# Fitting a minibinder to the helix and strands of a DUF4288 protein

A tyrosine stands out at this site on a DUF4288 domain-containing protein from Bacillales. It projects from a helix, offering a ring to pack against and a hydroxyl for hydrogen bonds, amid a mixture of nonpolar and charged residues.

Target sequence: MRWEEVREQFPNEWIVCEALKSRSEEGYWLVDEVAVIDRFDDSAVAMKRYYELHREQPYREYGFFHTSREKLELREKWAGVRGPR

Starting minibinder, 94 residues: SDEDLERFVELASELKKAKKEGKSDEEILSLFKQAFTAGYSIFKKYGDERGEDQLVEAFADQADSLPPELSKKAKKFMLENADDKKNVYDIINR

Co-folded model of the target and the binder:
């Protein structure tokens, strides 16, 4: 689902998801489409669920975001220089 | 660990309850600090940069739900305890 569609279907909820379409651009992780895994009304419960998923499969691009966010953008930190993607 | 996660969720639940029950500003701020520290240390320990940023954003939102002076103190604590102060500053001020 595109993030805009998730916001329309599940307003005012915490979404635990996997990024289906994302890119790294100028030091930001930009997520355009997600697979919704779970929905919660509490950020700490969503974070716990995210941590459990991430701990088991740390290479998968999981996230937890509130649907009040218009865009999914996270600053990335890395040890080296990244080229354009 | 599972124990660290359970402690974090418990602290976050106590913070939510304290806000709902109208507890003192000192008690609310104390719980905010404890919950943030517990959550922040979990993601830092595992080196989960994206999880760390998402946690900081969630706590910035929690701070925004507080009365202005209490929100200011909560955000100050987050910034003082951040490894990457610019990143936390940018999130808090979005």

All structures and effects here are computed predictions, and none is confirmed by experiment. Each variant is made from the working design, the best one up to that point.

## 1. D48->E and R50->E

Would D48->E with R50->E be worth keeping for predicted binding?

Prediction: No, binding declines, and the starting design stays.

The binder's loop residue D48 hydrogen-bonds to that tyrosine, Y50, and rests against target H54. R50, on binder helix 3, lies on target W29 and forms salt bridges with E61 and E76. The variant cannot be placed reliably, so its contacts are unknown. A glutamate facing those acids would plausibly be repelled, though neither mutation is tested alone.

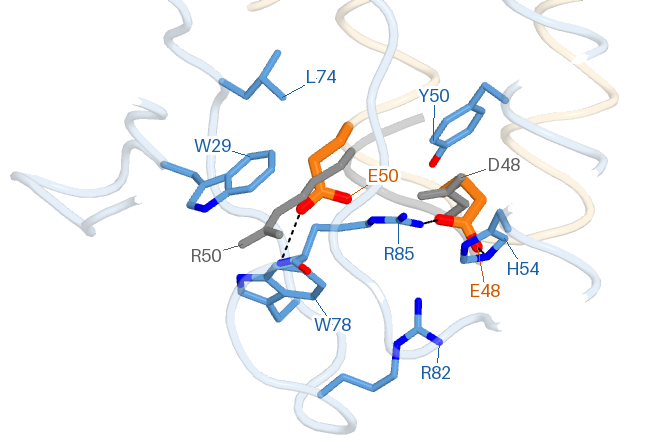
R50->E and D48->E, with old side chains gray, new ones orange, and target residues including W29, Y50 and H54 blue. Here and below, any dashes link polar atoms that lie close in one sampled model; the text follows the consensus of the predictions, so the two can differ.

## 2. Q54->T

Is the binder expected to be worse after Q54->T?

Prediction: No, it binds about the same, and Q54 stays.

From helix 3, glutamine reaches target G63, F64, F65 and L74 and hydrogen-bonds to the backbone of F64. The shorter threonine keeps only the packing against F64. The contacts do not explain why this costs so little.

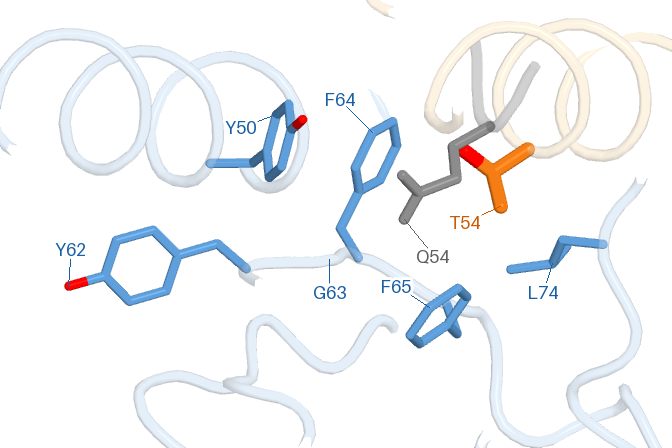
Q54->T beside target G63, F64, F65 and L74.

## 3. L5->Y and D48->E

What do L5->Y and D48->E do to modelled binding?

Prediction: It is essentially unchanged, and neither is kept.

On helix 1, leucine touches target K48 and Y51, whereas tyrosine touches Y51 and R55. Glutamate at binder position 48 preserves the hydrogen bond to target Y50 and adds one to H54. Its tolerance here points to R50->E as the likelier problem in variant 1.

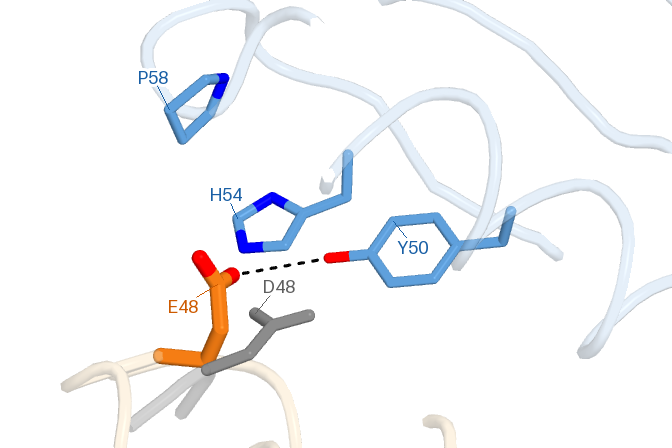
D48->E with target Y50, H54 and P58.

## 4. L55->A

Does L55->A improve the predicted fit to the target?

Prediction: No, binding is about level, so leucine remains.

This helix 3 leucine sits against target M47, while alanine only grazes M47 and F64. Binder F8 and F43 also cover the methionine, which may make the leucine dispensable.

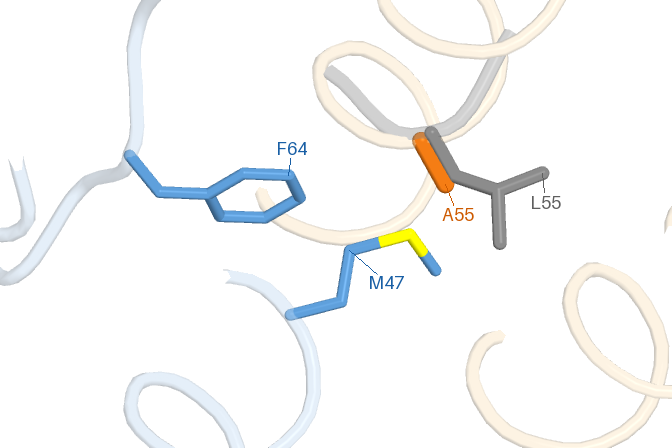
L55->A near target M47 and F64.

## 5. E49->K

If E49->K were adopted, would predicted binding justify keeping it?

Prediction: Not especially; binding barely changes, and it is set aside.

The helix 3 glutamate skims target R75, K77 and W78. Lysine lays its long chain against K77 and W78, but binder D84 loses its salt bridge to K77. Gain and loss may cancel.

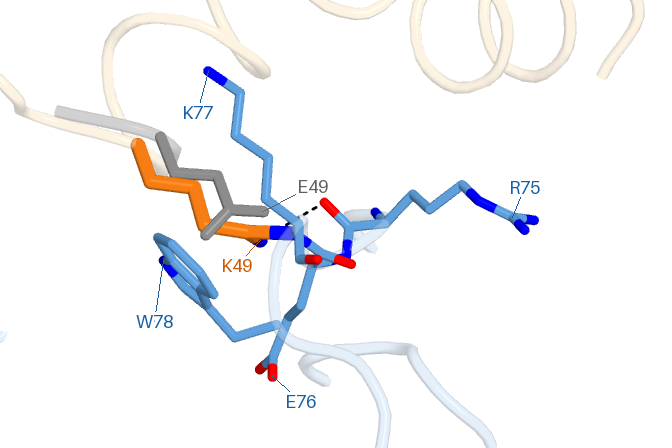
E49->K alongside target R75, E76, K77 and W78.

## 6. V9->E and R50->A

Are V9->E and R50->A expected to leave the binder worse than the working design?

Prediction: No, it binds much the same, and neither is adopted.

On helix 1, position 9 trades packing against target K48 for a salt bridge with it. Alanine at position 50 gives up the arginine's contacts with target W29, E61 and E76. Unless the new bridge compensates, the arginine seems optional, suggesting that reversing its charge matters more than removing it.

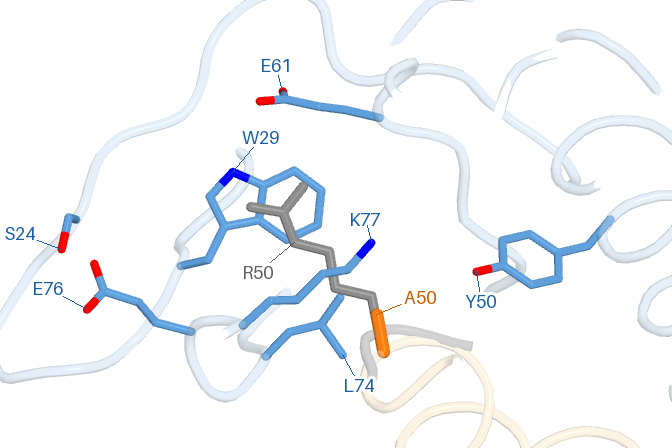
R50->A among target residues including W29, Y50, E61 and E76.

## 7. E49->S

What consequence does E49->S have for computed binding?

Prediction: None of note, and the working design stands.

Serine settles against target K77, which the helix 3 glutamate only brushes, and binder D84 again loses its bridge to that lysine. Acidic, basic and neutral side chains all fare alike here.

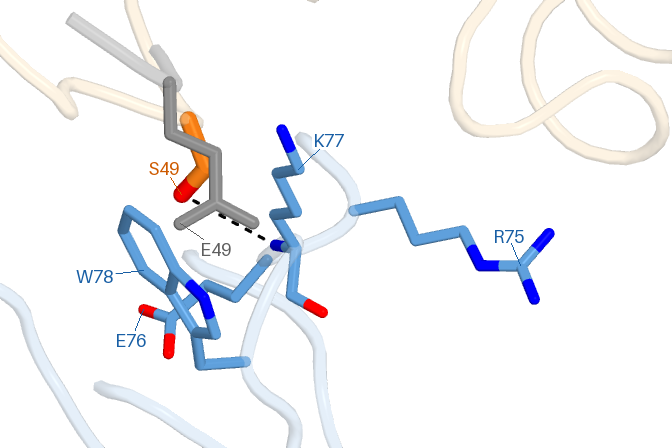
E49->S near target R75, E76, K77 and W78.

## 8. F43->L and Q54->L

Do F43->L and Q54->L improve complementarity at the modelled interface?

Prediction: No, binding stays about the same, and both are dropped.

On helix 2, F43 nestles among target M47, Y50, Y51 and F64, whereas leucine scarcely reaches M47 and Y51. At position 54, leucine forfeits the hydrogen bond to the target backbone but contacts Y50, F64, F65 and L74. Its nonpolar surface might offset the missing ring.

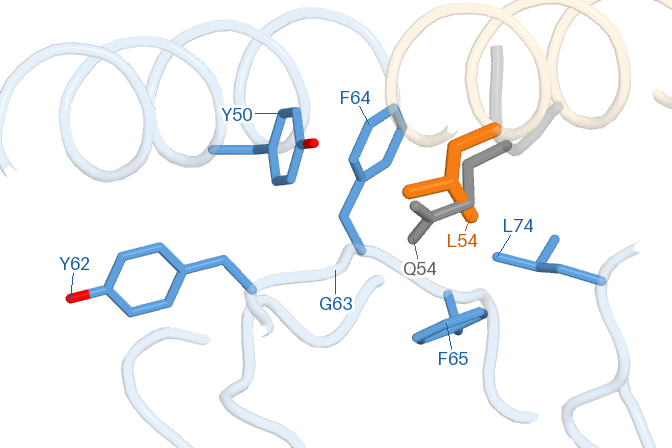
Q54->L with target Y50, F64, F65 and L74.

## 9. R94->Y

Would R94->Y be worth adopting for predicted binding?

Prediction: Not especially; little changes, and arginine is retained.

The binder's last residue lies near target R69, positive beside positive. Tyrosine removes that pairing and makes only glancing contact with target E73. Repulsion at a chain end is probably mild to begin with.

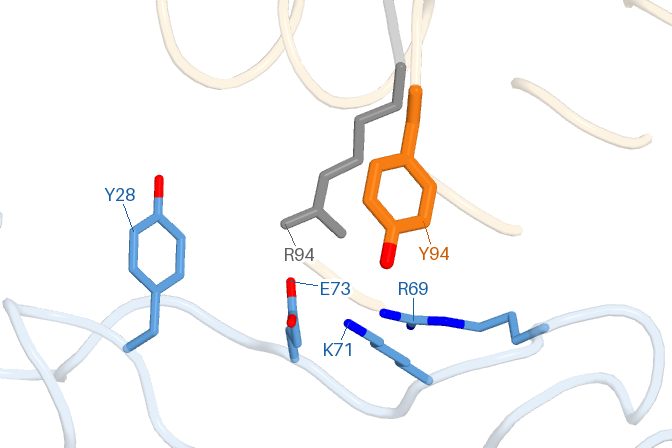
R94->Y near target Y28, R69, K71 and E73.

## 10. S1->M

Is the design predicted to bind worse after S1->M?

Prediction: No, it binds about equally well, and serine stays.

At the binder's other end, neither side chain does more than brush target R55, so the extra nonpolar surface seems to go unused. Binder Y46 also slips off target Y51, without evident cost.

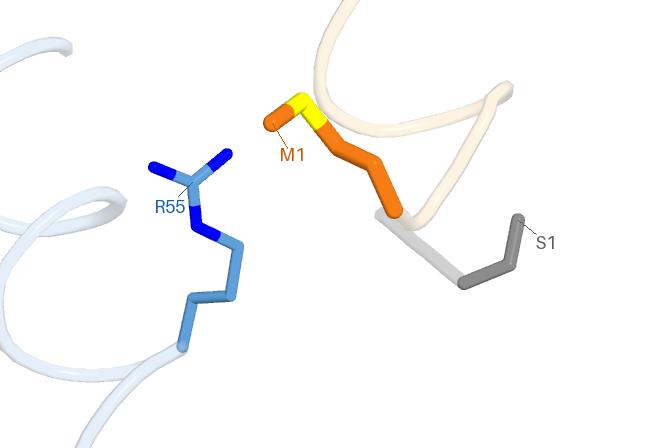
S1->M near target R55, with the old binder laid onto the new pose.

## 11. V9->E and N87->Q

How do V9->E and N87->Q affect expected binding?

Prediction: Hardly at all, and neither is carried forward.

Glutamate at position 9 both lies along target K48 and pairs with its charge. On helix 5, glutamine stays as marginal to target R75 and K77 as asparagine. Binder Y46 also gains hydrogen bonds to target H54. Such polar contacts may yield little because they replace interactions with water.

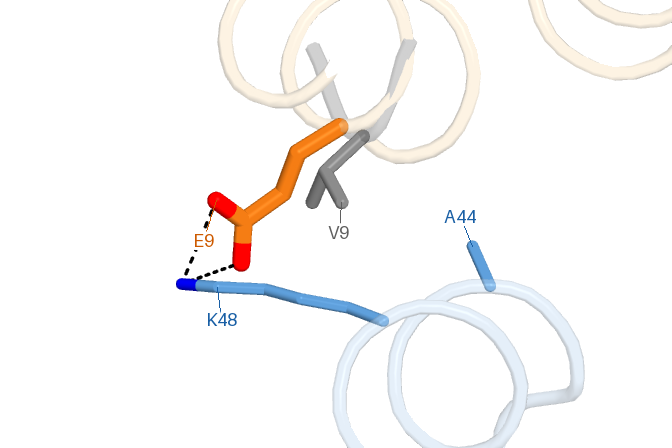
V9->E beside target A44 and K48.

## 12. Y46->E and E57->D

Do Y46->E and E57->D improve the computed match to the target?

Prediction: Yes, binding improves greatly, and this becomes the working design.

On helix 2, glutamate keeps the tyrosine's packing against target Y51 and adds a hydrogen bond to it. On helix 3, the shorter aspartate retains the salt bridge to target R69 while its packing shifts from R69 to L74.

Elsewhere, binder V9 meets target A44, and binder D90 and I91 close on target R75. Binder Q54 and A58 ease away from target F65 and W14, respectively. Smaller side chains may let the whole binder seat differently, but neither mutation can be credited alone.

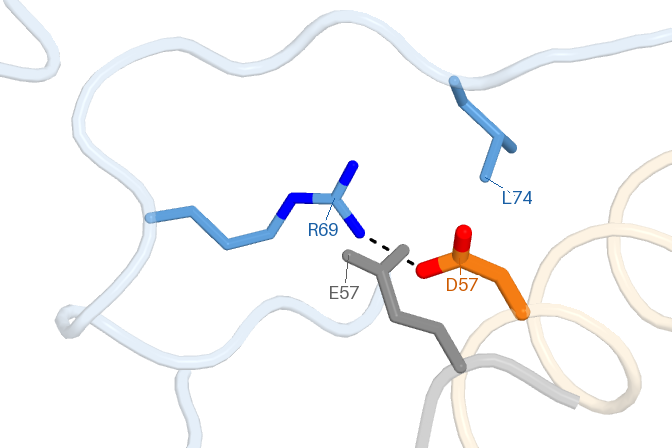
E57->D with target R69 and L74.

## 13. L5->M

If L5->M were adopted, would it earn its place in predicted binding?

Prediction: Yes, binding improves, and it joins the working design.

Methionine touches the same target residues as leucine, K48 and Y51. The backbone of binder S1 gains a hydrogen bond to Y51, while binder D84 loses its bridge to target K77. A flexible, unbranched chain may let the start of helix 1 settle better than leucine or tyrosine does, although tyrosine's test involves a different background and a second mutation.

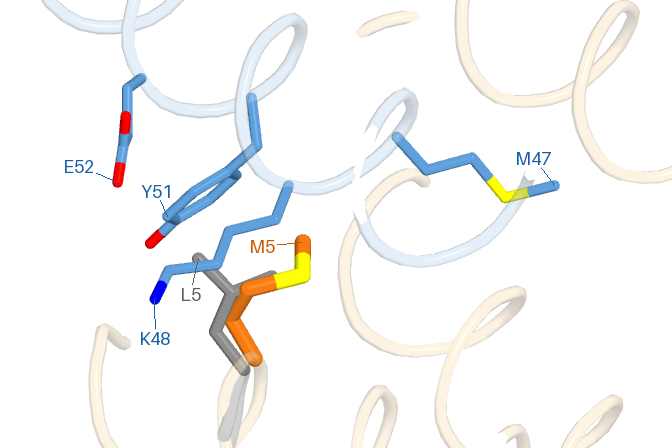
L5->M near target M47, K48, Y51 and E52.

## 14. A58->V

Is the binder expected to be weaker after A58->V?

Prediction: No, it binds better, and valine is carried forward.

In the working design, this helix 3 alanine hardly reaches target W14 and M47. Valine's added methyl groups press against both and against F64. The gain probably comes from filling a nonpolar gap between the target's helix and strands.

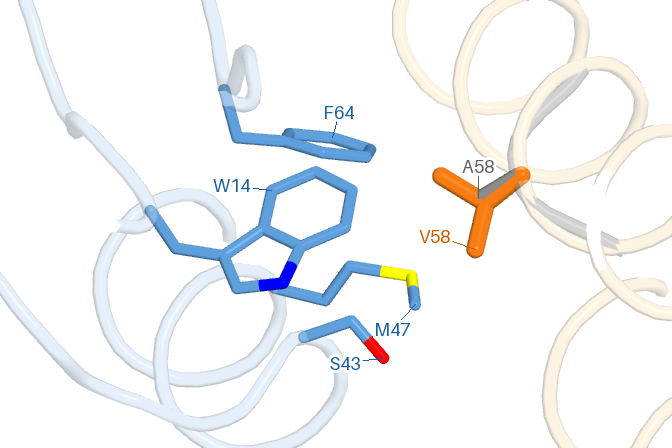
A58->V among target W14, S43, M47 and F64.

## 15. E49->S

What does E49->S do to modelled binding in the present working design?

Prediction: Very little, and E49 is kept.

The glutamate now forms a salt bridge with target K77, while serine makes no lasting contact with the target. That bridge appears to contribute little, consistent with this position's earlier tolerance.

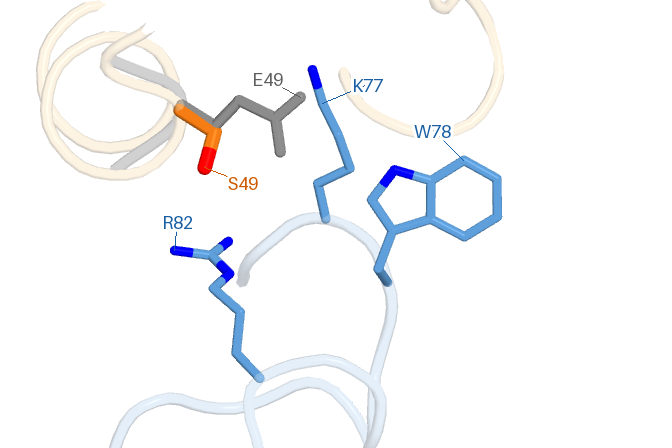
E49->S with target K77, W78 and R82.

## 16. K44->L and N87->W

Do K44->L and N87->W improve predicted complementarity?

Prediction: No, binding worsens, and both are discarded.

K44 on helix 2 has no persistent target contact, and leucine only grazes target K77. On helix 5, tryptophan keeps the asparagine's contact with K77, lies against target R75 and hydrogen-bonds to its backbone. These added contacts do not explain the decline, which could stem from either mutation.

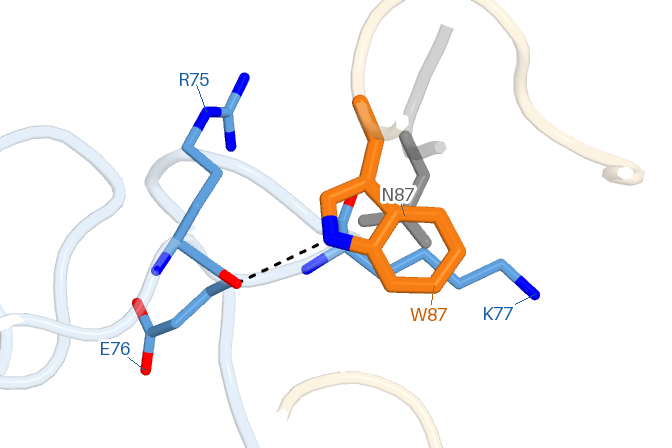
N87->W beside target R75, E76 and K77.

## 17. D48->Y

Would D48->Y be worth keeping for computed binding?

Prediction: No, binding declines, and aspartate remains.

Tyrosine spreads from the binder's loop across target Y50, Y51 and H54 but loses the hydrogen bond to Y50. Gains elsewhere, including binder F43 against target F64, do not make up the difference. Glutamate keeps that bond in variant 3 and is tolerated, so a carboxylate seems to suit this spot better than a bulky ring.

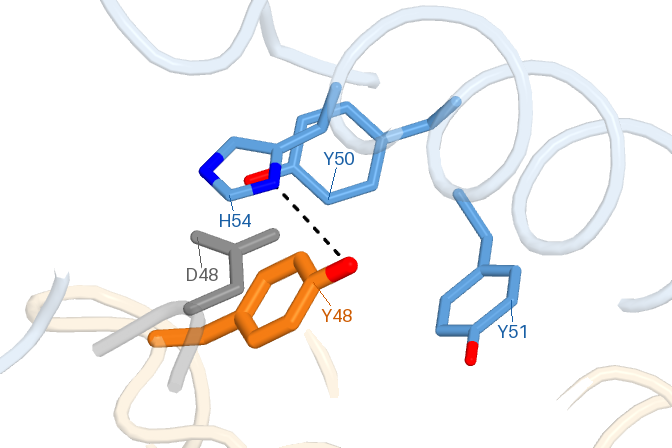
D48->Y with target Y50, Y51 and H54.

## Which design comes out best?

Variant 14, carrying L5->M, Y46->E, E57->D and A58->V, is predicted to bind far better than the start, with a confidently modelled interface.

Final sequence: SDEDMERFVELASELKKAKKEGKSDEEILSLFKQAFTAGYSIFKKEGDERGEDQLVDVFADQADSLPPELSKKAKKFMLENADDKKNVYDIINR

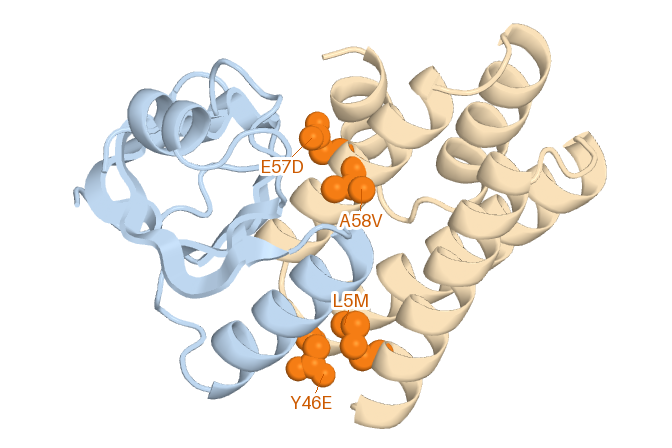
The final complex, with the target pale blue, the binder pale orange and side chains that differ from the start as orange spheres.

## What does this target want from a binder?

The predictions favor moderately sized nonpolar side chains at two binder positions: valine at 58 against target W14, M47 and F64, and methionine at 5 along target K48 and Y51. Binder F8, I42 and F43 supply further packing on the target helix, though their individual worth is untested.

They also favor well-placed acids. A carboxylate at binder position 48 hydrogen-bonds to target Y50, while glutamate at 46 and aspartate at 57, supported only as a pair, face target Y51 and R69.

Binder positions 1, 49, 54, 55 and 94 tolerate the substitutions tried, and an extra salt bridge from position 9 brings no evident gain. The predictions argue against tyrosine at 48, against leucine at 44 combined with tryptophan at 87, and probably against an acid at 50, where it would face target E61 and E76.